Reshaping a nanobody against a Halosimplex DUF2795 protein

The most distinctive residue of this site is the methionine that begins the target chain, a flexible, greasy side chain among several glutamates. The target is a DUF2795 domain-containing protein from Halosimplex, and the binder is a nanobody.

Target sequence: MELELAELGEYLEQFDYPTERDELAAACGGVELRLAEGERNLGDLLAGAHTDRFDSADDAYTAVQNDLPREAVGEPYQSEGEGD

Starting nanobody: QVQLQESGGGLVQAGGSLRLSCAASGSSSPIFDAGWYRQAPGKQRELVAAILNKGGTLYANSVKGRFTISRDNAANTVYLQMNSLKPEDTAVYYCNVGFLGSTGYFYDYWGQGTQVTVSS

All structures and mutation effects here were inferred from computer predictions, not measured. Numbering runs sequentially along each chain, without an antibody scheme. Each design was made from, and compared with, the best one so far, called the working design.

Ala50Val, in CDR2, was predicted to bind worse. Valine touched target Met1 as alanine had, but binder Asp33 and Asn53 lost hydrogen bonds to target Gln14. The branched side chain may have nudged its neighbours out of position.

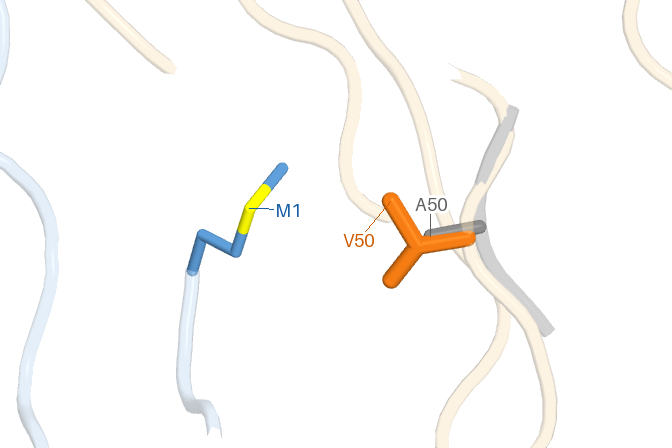
Ala50Val beside target Met1, with the old side chain gray, the new one orange and target residues blue. The close-ups each come from a single predicted structure, whose polar contacts are dashed; the description keeps to bonds found in a majority of the models.

Asn53Leu, also in CDR2, was expected to hurt. Asparagine had rested against target Gln14 and hydrogen-bonded to its backbone. Leucine has no polar side-chain group, and only the bond from its own backbone remained.

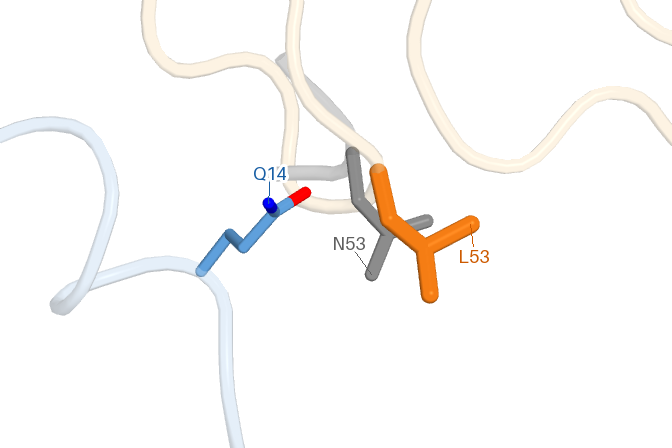
Asn53Leu beside target Gln14.

Leu52Glu was predicted to bind far worse. This CDR2 leucine had nestled among target Met1, Glu10, Tyr11 and Gln14, and the variant could not be placed reliably. Burying a negative charge next to Glu10 is a likely cause.

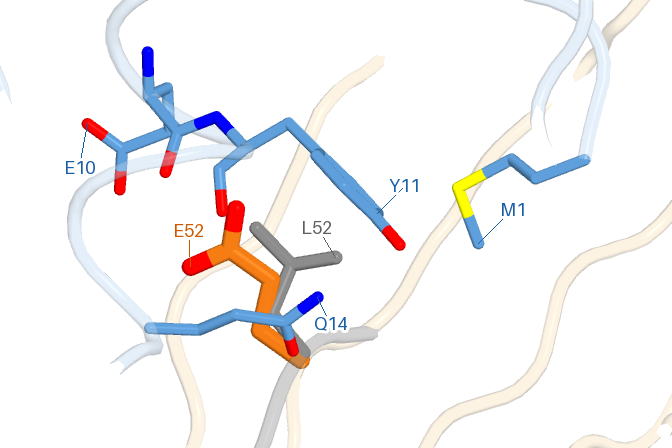
Leu52Glu laid onto the earlier pose, with target Met1, Glu10, Tyr11 and Gln14.

Phe32Gln + Ala50Gln + Asn96Val was expected to hurt badly, and gave no trustworthy complex. It removed the CDR1 ring lying against target Gln14 and Phe15 and put more bulk near target Met1, but no single mutation can be blamed.

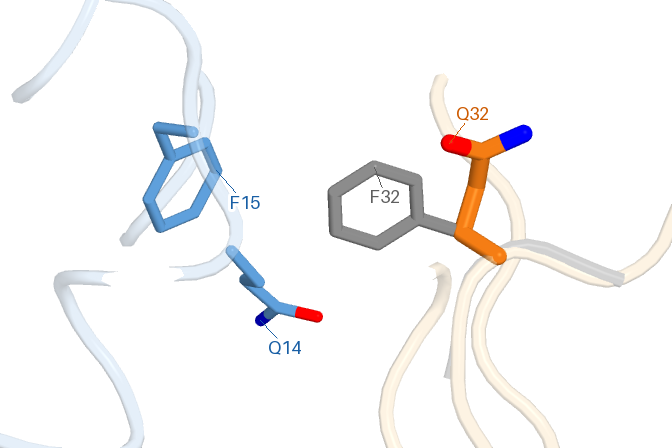
Phe32Gln laid onto the earlier pose, with target Gln14 and Phe15.

With Phe32Arg + Asp33Arg + Phe106Met, predicted binding was far worse and the binding mode uncertain. Arginines might seem suited to an acidic target, but binder positions 32 and 33 had faced the uncharged side chains of target Met1, Gln14 and Phe15.

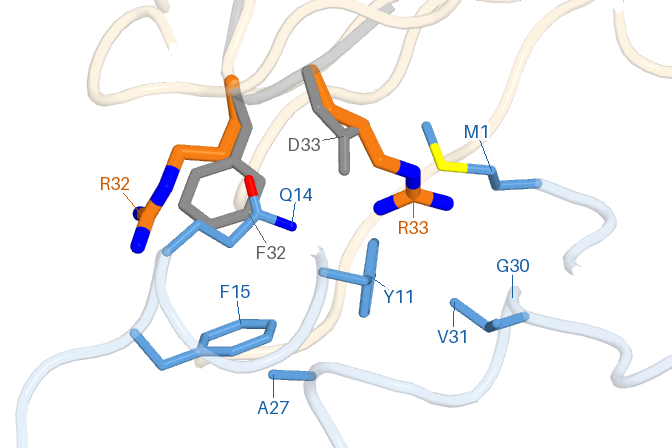
Asp33Arg and Phe32Arg laid onto the earlier pose, near target Met1, Tyr11, Gln14 and Phe15.

Ala50Lys + Asn96Tyr + Asp108Arg was also predicted to bind far worse, with no dependable placement. All three original residues lay near target Met1 and every replacement was larger, so crowding is plausible.

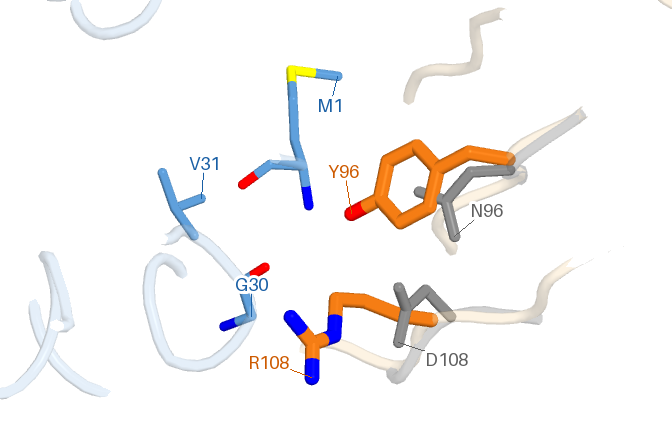
Asp108Arg and Asn96Tyr laid onto the earlier pose, with target Met1, Gly30 and Val31.

Phe32Tyr + Leu100Gly + Phe106Pro was expected to hurt greatly. In CDR3, Leu100 and Phe106 had covered target Ala27. Glycine and proline remove much of that hydrophobic surface and could reshape the loop, though the model was too uncertain to show this.

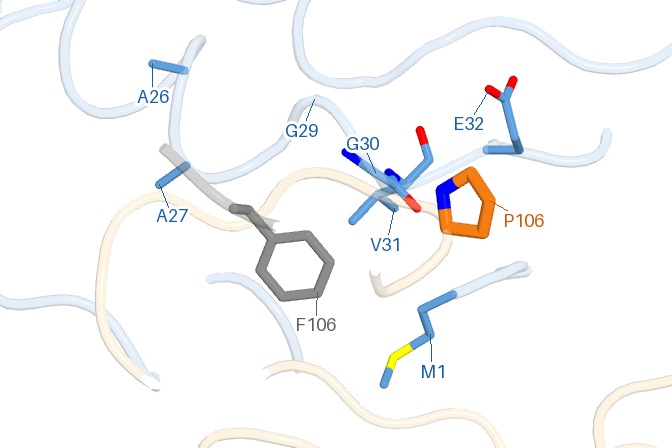
Phe106Pro laid onto the earlier pose, near target Ala26, Ala27, Gly29 and Gly30.

Asn53Gln was predicted to bind worse and had no reliable pose. Glutamine keeps the amide but carries it one carbon farther out, perhaps too far for the bond asparagine made to the backbone of target Gln14.

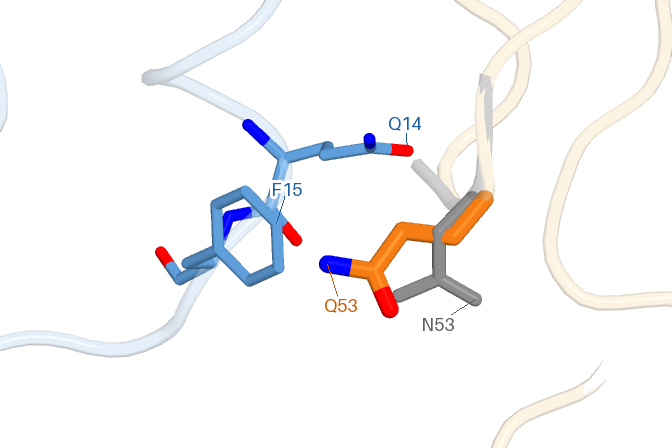
Asn53Gln laid onto the earlier pose, with target Gln14 and Phe15.

Asn53Gly was likewise expected to hurt. Its backbone still bonded to target Gln14, but the side-chain bond and packing were gone, suggesting that asparagine did useful work in this setting.

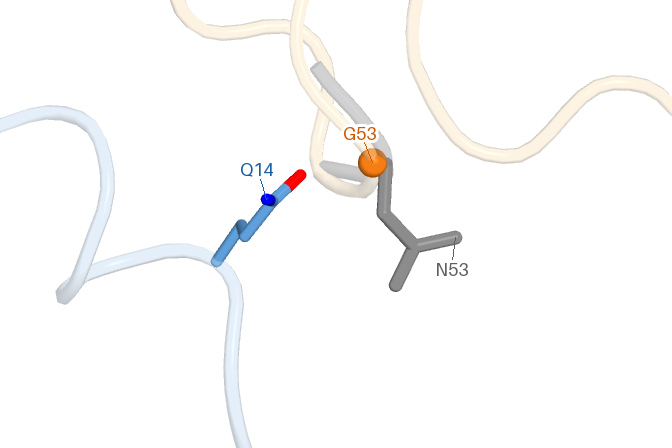
Asn53Gly beside target Gln14.

Asn96Asp, at the base of CDR3, left predicted binding about the same. Where asparagine had only grazed target Met1, aspartate hydrogen-bonded to its backbone, but binder Leu52 lost contact with that methionine. The mutation was not kept.

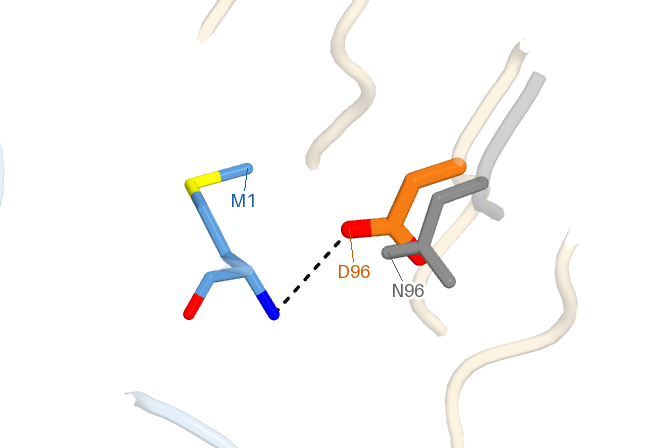
Asn96Asp beside target Met1.

Tyr59Leu made no clear difference to predicted binding and was also dropped. Neither residue at this CDR2 position consistently reached the target, and a new hydrogen bond from binder Gln44 to target Arg34 brought no evident benefit.

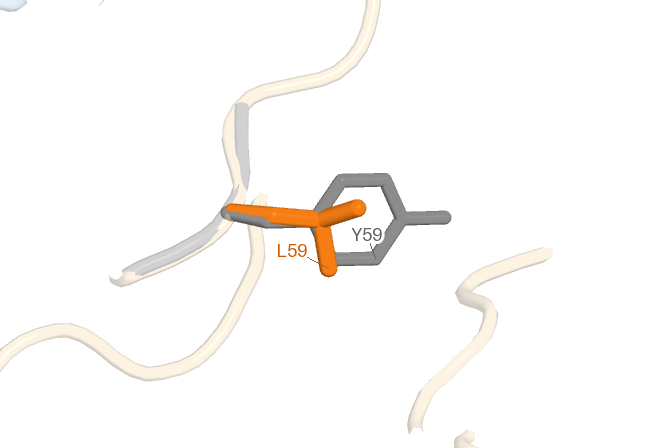
Tyr59Leu, with the old binder laid onto the new pose and no target residue close enough to draw.

Pro30Thr + Asn53Ile + Phe106Arg was predicted to bind better and became the working design. Phe106 had touched target Ala27 and Gly30. Arg106 lay along target Ala27, Cys28, Gly29 and Val31, hydrogen-bonded to the Gly29 backbone and made a backbone-to-backbone bond with Ala26. Arginine plausibly suits this helix end, since its long stem can pack while its tip reaches exposed carbonyls.

Meanwhile, binder Asn96 gained a bond to the backbone of target Met1, and binder Ala50 and Leu52 lost touch with that residue. Ile53 leaned on target Gln14 without hydrogen bonds, and binder position 30 stayed off the interface. The contacts point toward Arg106, but no design isolated it.

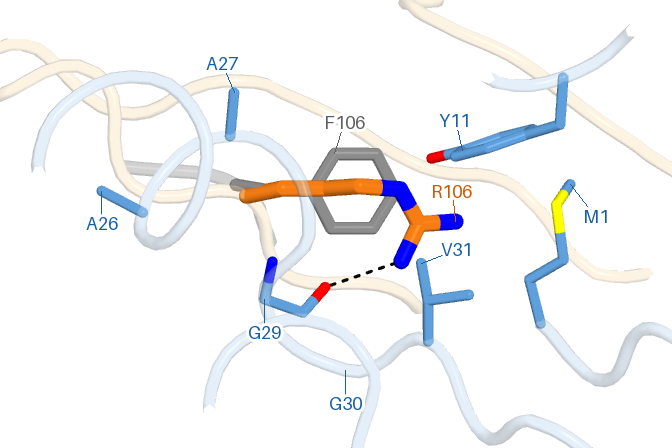
Phe106Arg near target Ala26, Ala27, Gly29, Gly30 and Val31.

Gly35Leu, in CDR1 of this new working design, was expected to hurt. Leucine pressed against target Met1, which glycine had hardly reached, but binder Asp33 and Asn96 lost their contacts there, including the Asn96 hydrogen bond. Filling the space apparently displaced more useful partners.

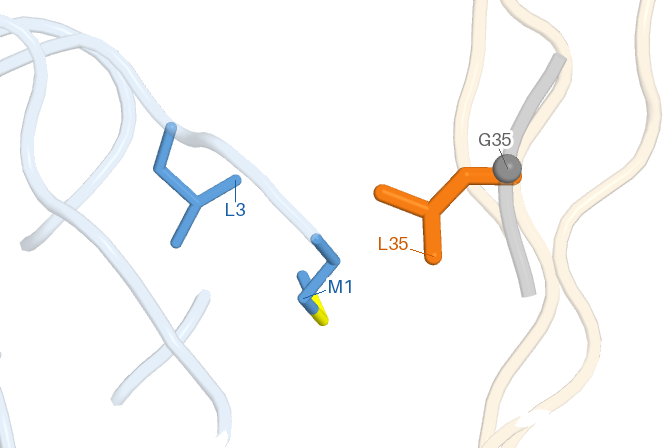
Gly35Leu beside target Met1 and Leu3.

Leu52Phe was predicted to bind better and was carried forward. Phenylalanine met the same target residues as leucine, Tyr11 and Gln14. Its broad ring may cover this helix face more fully, outweighing a lost hydrogen bond from binder Asp33 to Tyr11.

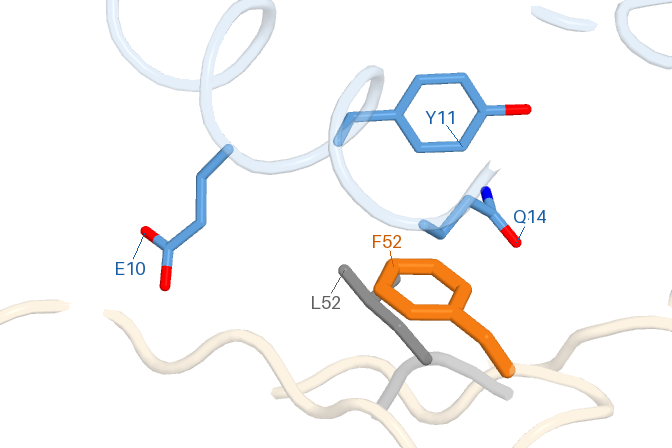
Leu52Phe with target Glu10, Tyr11 and Gln14.

Leu58Met, in CDR2, was expected to help and joined the working design. Leucine had touched target Glu10, whereas the longer, more flexible methionine also reached Tyr11, probably extending the patch beside binder Phe52. Framework Trp110 also came against target Met1.

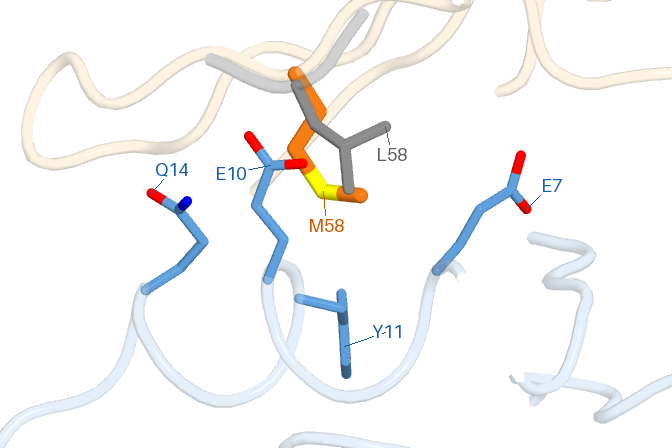
Leu58Met with target Glu7, Glu10, Tyr11 and Gln14.

For Gly104Ser, in CDR3, the prediction was far worse binding. Both residues only brushed the target around Ala26, but binder Tyr105 lost its contact there, and Arg106 traded its bond to target Gly29 for one to Tyr11. The loop may need a backbone shape that glycine adopts easily, although the contacts alone hardly explain so large a drop.

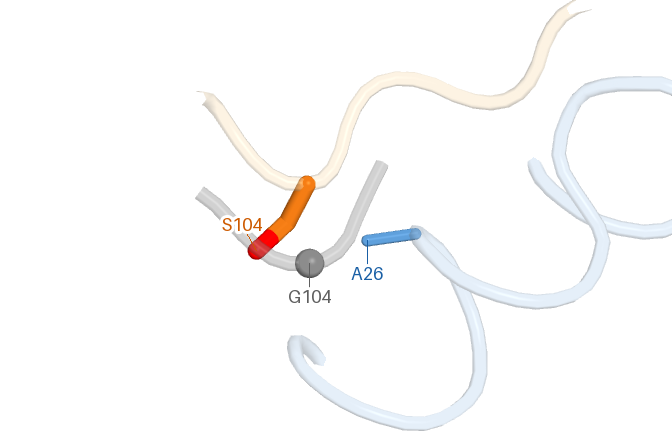
Gly104Ser beside target Ala26.

Phe52Asp + Met58His + Arg106Leu was expected to hurt severely and yielded no credible complex. It put an acid at position 52 again, made position 58 more polar and removed the tip that bonded to target Gly29. Their separate costs are unknown.

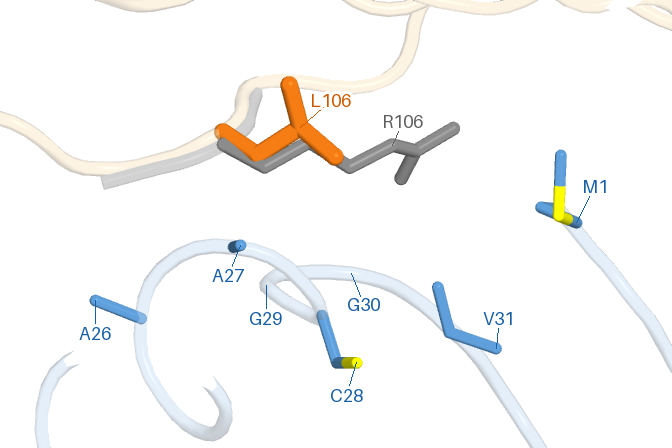
Arg106Leu laid onto the earlier pose, near target Met1 and Ala26 through Val31.

Phe52Tyr was predicted to bind worse. The ring still lay against target Tyr11 and Gln14, while framework Leu47 lost contact with target Glu7. The added hydroxyl may be awkward to bury, but the local contacts give no clear explanation.

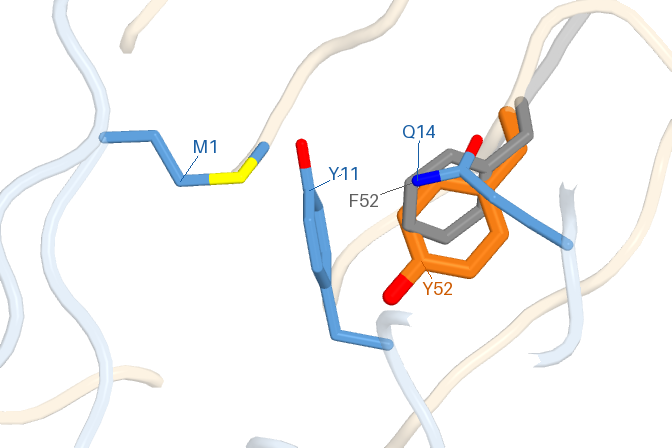
Phe52Tyr with target Met1, Tyr11 and Gln14.

Phe52Val + Met58Leu + Arg106Gly came out far worse in predicted binding. Positions 52 and 58 kept their partners, and Gly106 made backbone bonds to target Ala26 and Gly30, but arginine's packing and side-chain bond vanished. Binder Asn96 and Trp110 no longer lay against target Met1, and binder Arg45 came near the like-charged target Arg34. Any of the three mutations could have contributed.

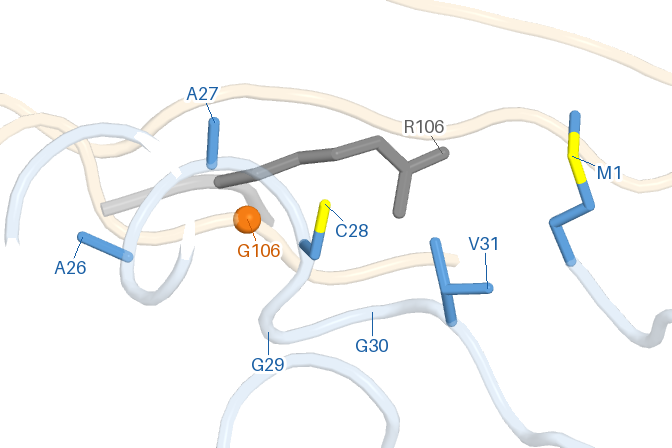
Arg106Gly near target Met1 and Ala26 through Val31.

The best design overall carried Pro30Thr + Leu52Phe + Asn53Ile + Leu58Met + Phe106Arg. It was predicted to bind far better than the start, with a confidently modelled interface.

Final nanobody: QVQLQESGGGLVQAGGSLRLSCAASGSSSTIFDAGWYRQAPGKQRELVAAIFIKGGTMYANSVKGRFTISRDNAANTVYLQMNSLKPEDTAVYYCNVGFLGSTGYRYDYWGQGTQVTVSS

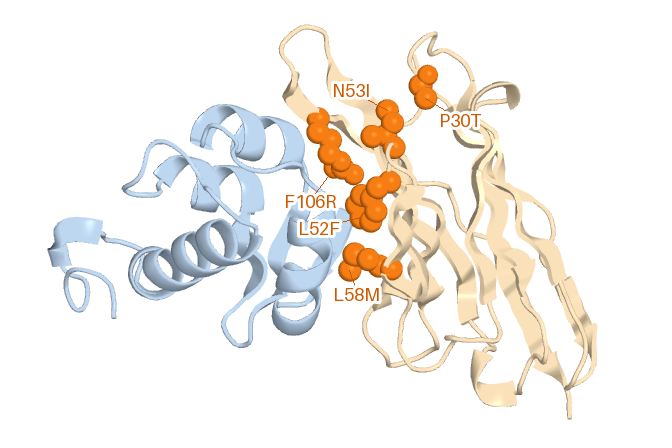
The final complex, with the target pale blue, the binder pale orange and the mutated side chains as orange spheres.

Against the target helix bearing Glu10, Tyr11 and Gln14, the predictions favor hydrophobic side chains: phenylalanine at binder position 52 and methionine at 58, with binder Lys54 forming a salt bridge to nearby target Asp16. Along target Ala26 to Val31, they favor a CDR3 that keeps Gly104 and offers both packing and hydrogen bonds to the target backbone. Tyr105 and Arg106 supplied those, though the arginine was only tested alongside other mutations.

At the target's N terminus, the favored arrangement has binder Asn96 and Asp108 bonding to the Met1 backbone, Asp33, Tyr37 and Trp110 surrounding that methionine, and Arg45 pairing with target Glu2. The predictions argue against extra bulk at binder positions 35 and 50, an acid or a ring hydroxyl at 52, and serine in place of Gly104.